The target is a DUF2383 domain-containing protein from Bacillota.

Target sequence: MQEIEILNHIHQNADMARDSLNHILDLSHSADFTQAVQSQIKEYQGACDLSEQMLEARGEKSENARMMPKMMADITSWMRALKDPTDSQLAEMVIEGSTMGITKLTRQIHDYTGDDKEVLSFAKDQVKREQDNIEKMKTFL

Starting nanobody, numbered sequentially along the chain: QLQLVESGGGLVQAGGSMRLSCAASRNIADLLAGWHRQAPGKQRELVAKIGPGIILYADSVKGRFTISRDNTKNTVYLQMNSLKVEDTAVYYCAAFDKKTAEDYWGQGTQVTVSS

The two are predicted to dock like this:
Amino acid sequence: MQEIEILNHIHQNADMARDSLNHILDLSHSADFTQAVQSQIKEYQGACDLSEQMLEARGEKSENARMMPKMMADITSWMRALKDPTDSQLAEMVIEGSTMGITKLTRQIHDYTGDDKEVLSFAKDQVKREQDNIEKMKTFL
Amino acid sequence: QLQLVESGGGLVQAGGSMRLSCAASRNIADLLAGWHRQAPGKQRELVAKIGPGIILYADSVKGRFTISRDNTKNTVYLQMNSLKVEDTAVYYCAAFDKKTAEDYWGQGTQVTVSS
């Protein structure tokens, strides 16, 4: 049960982050920032794929369409309201999203009482990846 | 797999015009396509991008360059007007598939603007 909740959260967060980053990519200006955004999209695609595989191995199906909480709505609304945001403004938005992702997943890791080492390791890797993503995006502020 | 082949580069006098073409090996209507350039001794920079509902230009080329595409021919174009010596670079066609997170690059075509 906890394993499935963790895997679904990782999948939903990655799916949402990938979609948000694809919108940010459209608006990206510099080559270096564009490359950083593309790299993070690839990482989130990998997280979607792996979380889906791990759910299926445990007899579950990934949940694709039910992931649009307040965070995605706020990101989409923010992008619509700004006319030609700078790469710095876009990087700030990415950092805010990554920070929320770390907070939620870190709580799930700390609350975990099961013995599925594969899921726990995957979750910890995702927190580390999000931390690294934040540090990369800080270079564009 | 996607292959991109640039054409149309060469020598042109300052103030002149040139049109670059990028032929794609398959339909790219839903990809984010664009042109990048790299001048000698400089980092590669974005020139223009085109995707569903999006066209964006680098400030240095706004008003002089126009990106377009013909989805029936799987081709992306860069019309370059009022060319400057500073526009001299290798121009690369690129495309990004948002569904697979894969990027594709052409080999590049040299554009040389003489004074």

All structures and effects on binding described here are computational predictions, not laboratory measurements.

With F96W and K98Y, the predicted association with the target deteriorates sharply. In the starting binder's CDR3, Phe96 rests against target Leu25, Gln38 and Ile41, while Lys98 touches target Asn22 and forms a salt bridge with Asp26. Tyrosine cannot supply that charge, but the variant has no reliable pose, and the two effects cannot be separated.

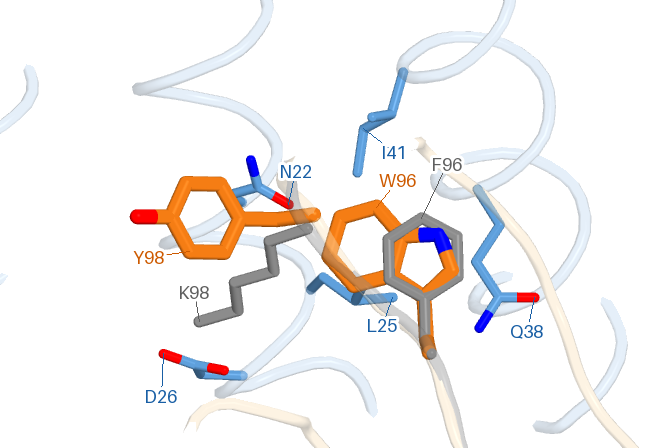
F96W and K98Y overlaid on the baseline pose, with old side chains gray, new ones orange, and target Asn22, Leu25, Asp26, Gln38 and Ile41 blue. In every panel, a dashed line is a polar contact in that particular model; the discussion ignores those that don't recur across predictions.

Predicted affinity after I54F and A101I is greatly reduced. Binder Ile54 in CDR2 originally meets target Asp26, and binder Ala101 in CDR3 sits against the target's helical Ile41 and Lys42. Either larger side chain might crowd its site, although no dependable complex emerges to show this.

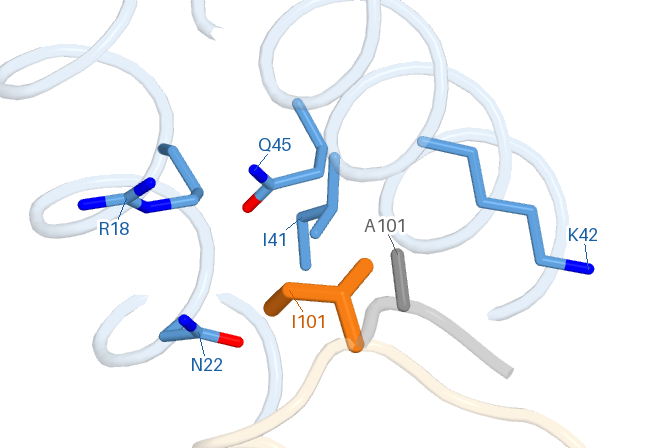
A101I beside target Ile41, Lys42 and Gln45.

With A101H, modelled binding weakens severely, and the binder cannot be placed with confidence. This single mutation suggests that the space against target Ile41 and Lys42 suits a methyl group better than a polar ring.

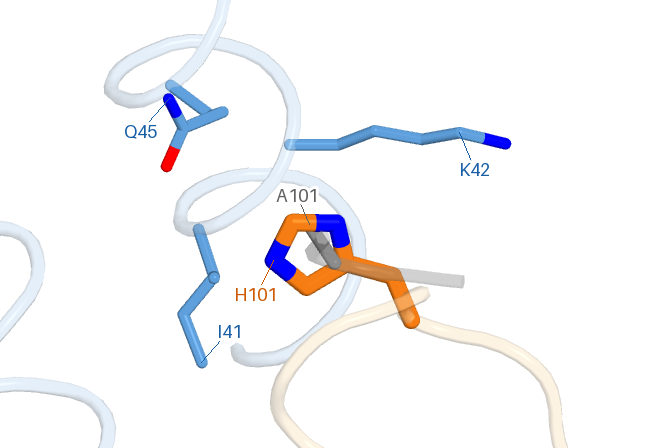
A101H with target Ile41, Lys42 and Gln45.

The L32F and I54N variant is predicted to bind far worse. Binder Leu32 in CDR1, which contacts target Leu25, becomes bulkier, while the isoleucine against target Asp26 becomes polar. Either could disturb packing, but the new contacts are uncertain.

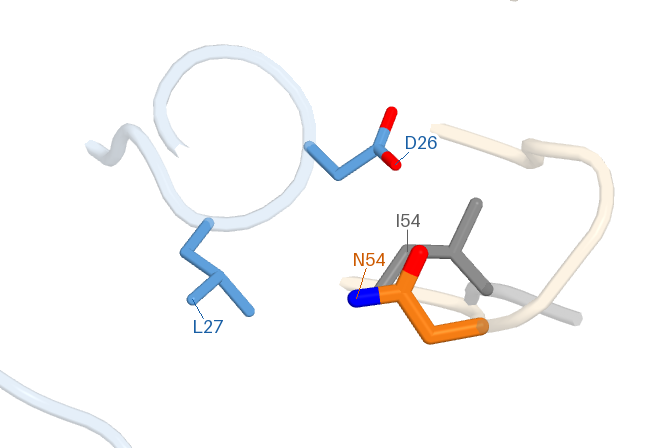
I54N overlaid on the baseline pose near target Asp26 and Leu27.

With K99Q and A101R in CDR3, the computed association deteriorates markedly, leaving no trustworthy pose. Binder Lys99 only grazes target Gln45. Arginine at 101 would bring bulk and positive charge near target Lys42, a plausible but unisolated cause.

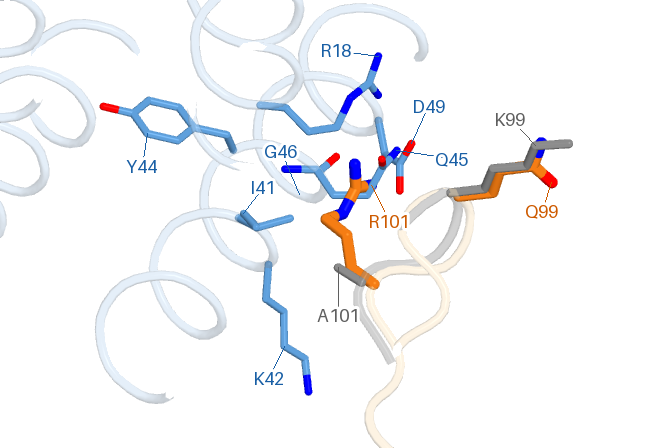
K99Q and A101R overlaid on the baseline pose near target Ile41, Lys42, Tyr44 and Gln45.

Expected affinity after A101M is much lower, and the binding geometry is unresolved. Even a flexible hydrophobic chain fails to replace alanine against target Ile41 and Lys42, which points to size as the constraint.

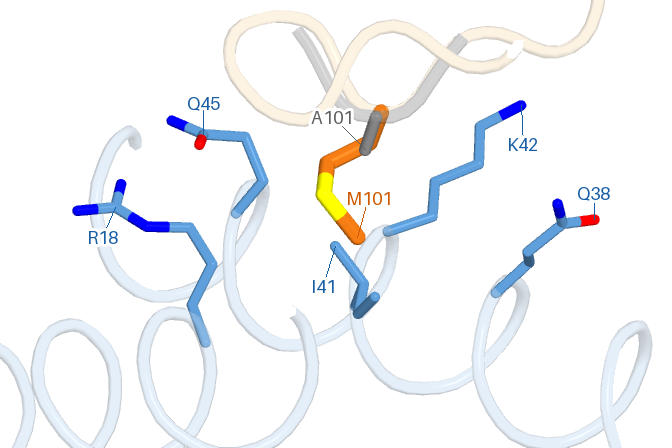
A101M overlaid on the baseline pose near target Gln38, Ile41, Lys42 and Gln45.

With G51S, predicted binding improves. Binder Gly51 in CDR2 has no stable target contact, whereas serine hydrogen-bonds to target Asp26. Binder Lys49 also gains a hydrogen bond to target Ser28. A small hydroxyl donor appears well matched to the aspartate, and this variant becomes the baseline.

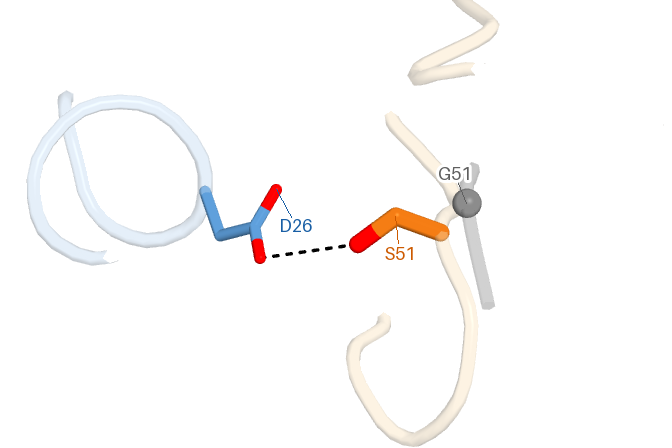
G51S beside target Asp26.

The A33V and D103Q variant is expected to bind better. In CDR3, Asp103 barely reaches target Gln38, but the longer glutamine hydrogen-bonds to it. Binder Glu102 gains a salt bridge with target Lys42, and binder Lys49 now leans on target Asp26. CDR1 position 33 makes no steady contact before or after, though it could contribute indirectly. Both mutations join the baseline.

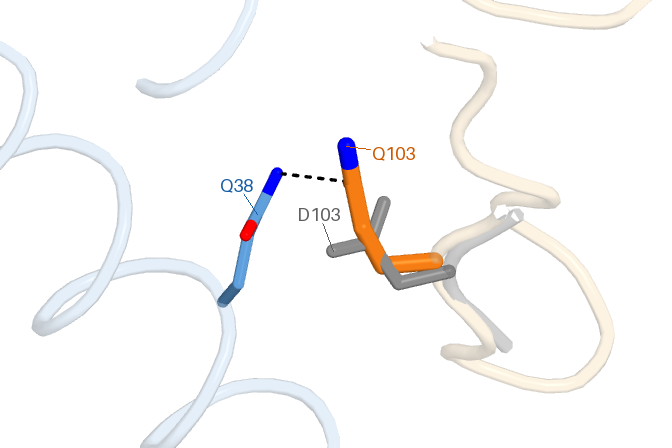
D103Q beside target Gln38.

With F96I and E102R, the modelled association deteriorates steeply, and no reliable pose remains. The binder gives up the aromatic ring lying on target Leu25, Gln38 and Ile41, and reverses the charge paired with target Lys42. Poorer packing and repulsion may both contribute.

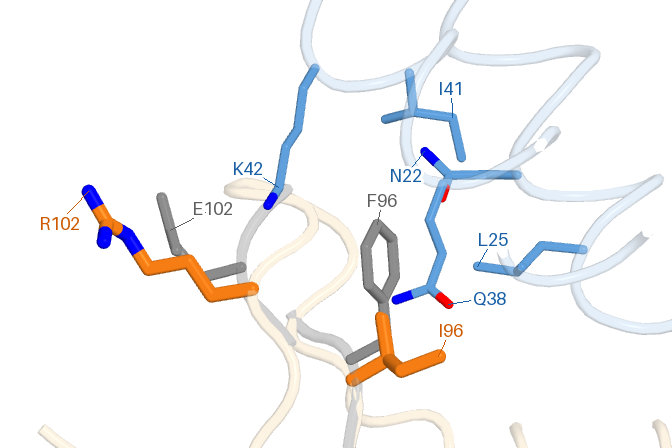
F96I and E102R with target Leu25, Gln38, Ile41 and Lys42.

Computed affinity after F96S and Q103L is greatly reduced. Serine is probably too small to cover target Leu25 and Ile41, and a leucine side chain cannot hydrogen-bond to target Gln38. These inferences rest on the old contacts, since the variant's placement is uncertain.

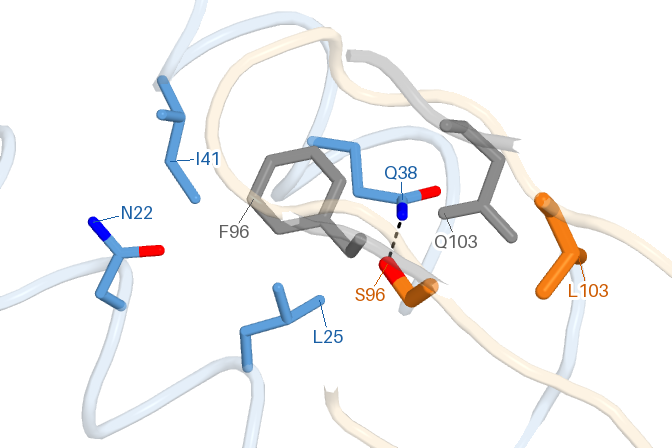
F96S and Q103L with target Asn22, Leu25, Gln38 and Ile41.

With S51I and I54Y, predicted binding weakens. Binder Ile51 touches target Asp26 without serine's hydrogen bond, and Tyr54 contacts only target Leu27, where isoleucine also met Asp26. Elsewhere, binder Lys49 loses its side-chain bond to target Ser28, binder Leu56 leaves target Leu27, and binder Lys98 loses a backbone hydrogen bond with target Asn22. The pair seems to loosen the surrounding network.

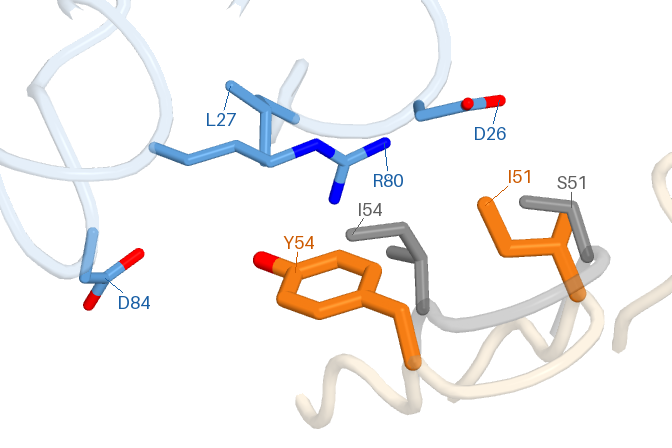
S51I and I54Y with target Asp26, Leu27, Arg80 and Asp84.

The P52I and L56V variant is predicted to bind worse. In CDR2, Leu56 spans target Leu27 and His29, while the shorter valine reaches only Leu27. Binder position 52 has no persistent contact in either form, but replacing proline could also alter the loop's shape.

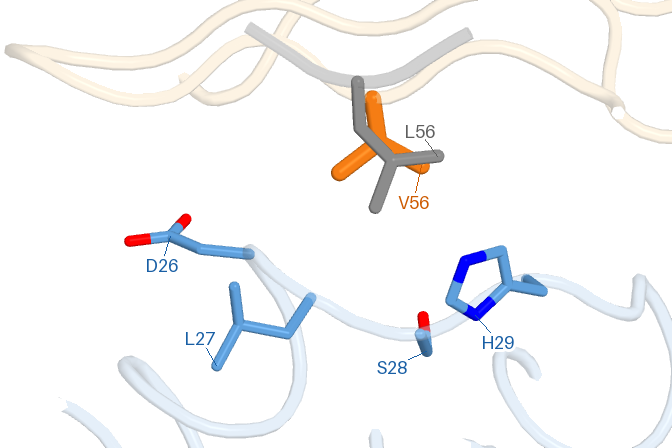
L56V beside target Asp26, Leu27, Ser28 and His29.

With K98D and A101L, the computed association deteriorates severely, without a credible pose. Aspartate would face target Asp26 with a like charge where lysine formed a salt bridge. Leucine again enlarges the side chain against target Ile41 and Lys42, so both mutations are suspect.

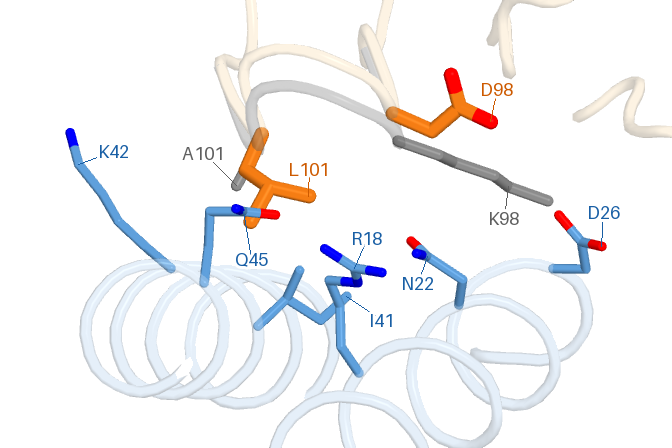
K98D and A101L overlaid on the baseline pose near target Asn22, Asp26, Ile41 and Lys42.

Predicted affinity after I54Y and K98S is much lower. Binder Tyr54 retains the contacts with target Asp26 and Leu27, but Ser98 merely brushes target Asn22 and Gln45. The salt bridge to Asp26 and backbone hydrogen bond with Asn22 disappear, as does binder Lys49's bond to the target Ser28 side chain. Losing Lys98 is the likelier cause, though it is not tested alone.

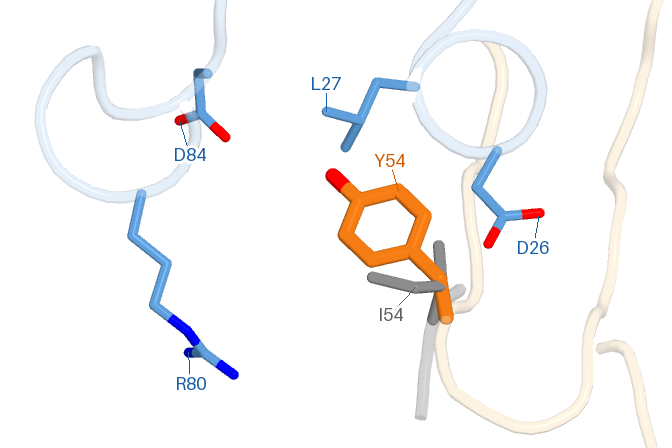
I54Y with target Asp26, Leu27, Arg80 and Asp84.

With K49Q, modelled binding weakens drastically. Lys49 in CDR2 hydrogen-bonds to the backbone of target Leu25 and Ser28, bonds to the Ser28 side chain and lies against Asp26. A target helix ends here, and its exposed carbonyls may favor a long, positively charged donor. The shorter, neutral glutamine yields no dependable pose.

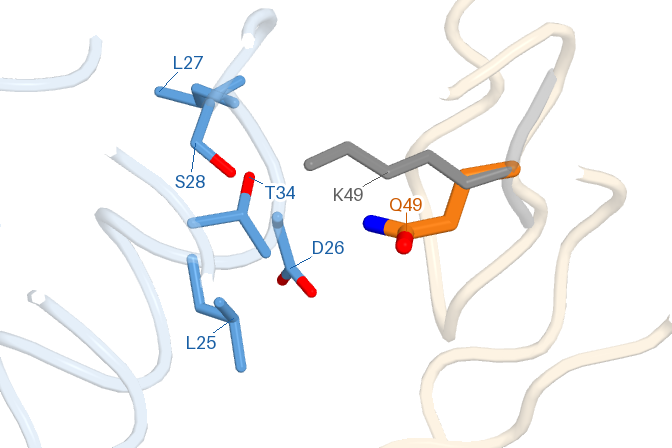
K49Q overlaid on the baseline pose near target Leu25, Asp26 and Ser28.

The K49F and Q103E variant is expected to bind far worse and cannot be positioned reliably. Phenylalanine offers none of lysine's hydrogen bonds to target Leu25 and Ser28. Glutamate could still accept one from target Gln38, so the loss of Lys49 may suffice to explain the result.

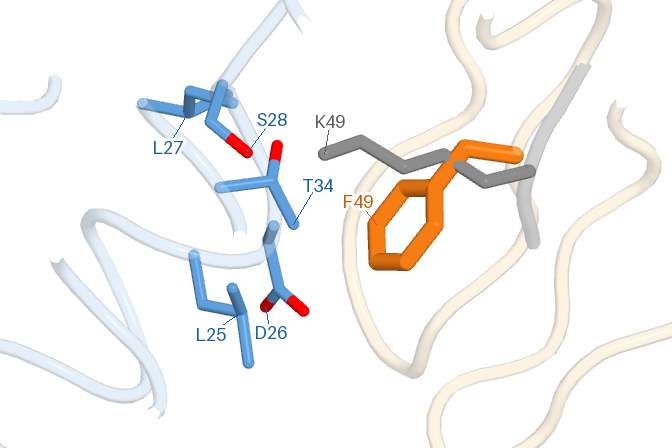
K49F overlaid on the baseline pose near target Leu25, Asp26 and Ser28.

With F96W and Q103E, the predicted association improves. Binder Trp96 keeps the contacts with target Leu25, Gln38 and Ile41, extends to Lys42 and hydrogen-bonds to Asn22, consistent with a larger ring bearing an NH donor. Binder Glu103 preserves the bond to target Gln38, and binder Leu32 gains contact with target Asp26. These gains apparently outweigh the loss of binder Ala101's packing and Glu102's salt bridge. Both mutations enter the baseline. The earlier setback with F96W may therefore reflect K98Y or the different background.

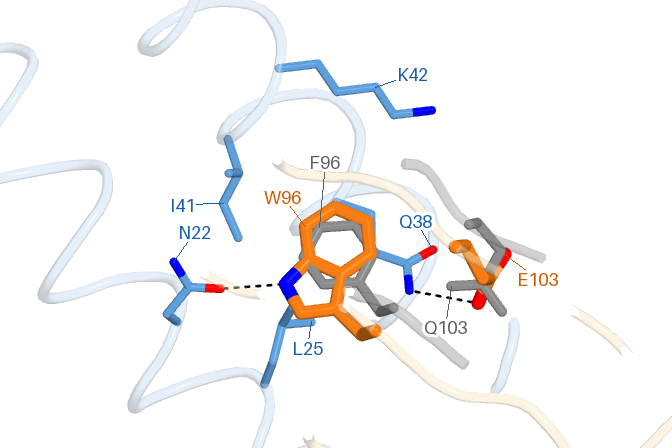
F96W and Q103E with target Asn22, Leu25, Gln38, Ile41 and Lys42.

Computed affinity after L56S and K99Y is reduced. Binder Ser56 only skims target Ser28, giving up leucine's contacts with Leu27 and His29, while position 99 still hardly meets target Gln45. Binder Lys98 loses its salt bridge and backbone hydrogen bond, and binder Leu32 leaves target Asp26. New contacts from binder Leu46, Lys49 and Ala101 to target Ala31, the Asp26 backbone and Gln45, respectively, do not appear to compensate.

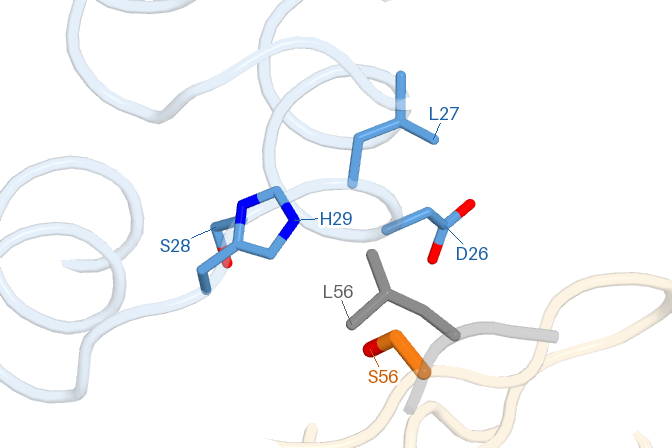
L56S beside target Asp26, Leu27, Ser28 and His29.

The best design carries A33V, G51S, F96W and D103E. It has a confidently modelled interface and is predicted to bind far better than the starting nanobody.

Final sequence: QLQLVESGGGLVQAGGSMRLSCAASRNIADLLVGWHRQAPGKQRELVAKISPGIILYADSVKGRFTISRDNTKNTVYLQMNSLKVEDTAVYYCAAWDKKTAEEYWGQGTQVTVSS

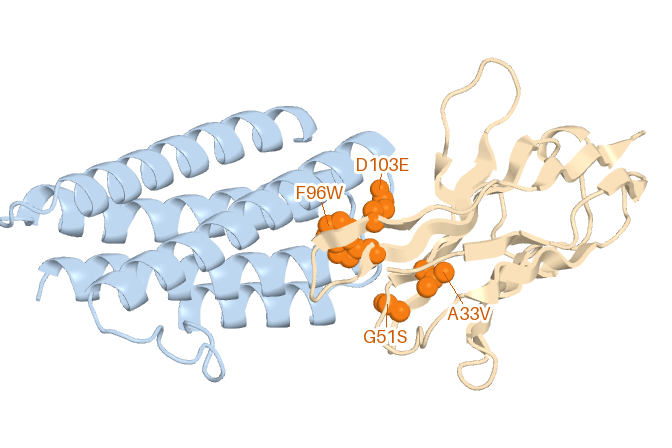
The final complex, with the target pale blue, the binder pale orange and side chains that differ from the start as orange spheres.

The predictions favor a binder that surrounds target Asp26 and the adjacent helix end with positive charges and hydrogen-bond donors: Lys49 for the backbone, Lys98 for the salt bridge and a small hydroxyl at Ser51. Aliphatic binder residues Leu32, Ile54 and Leu56, with framework Leu46, cover the target from Leu25 to His29, and framework Lys62 pairs with target Asp84. Toward target Leu25, Gln38 and Ile41, the preferred combination is a large aromatic at binder position 96 and a hydrogen-bond partner for Gln38 at 103, best met by tryptophan and glutamate together.

The predictions disfavor replacing Lys49 or enlarging Ala101, although the latter is tested only alongside Phe96. Variants that remove Lys98, shorten Leu56 or lose the ring at 96 also fare worse, with the caution that each carries a second mutation.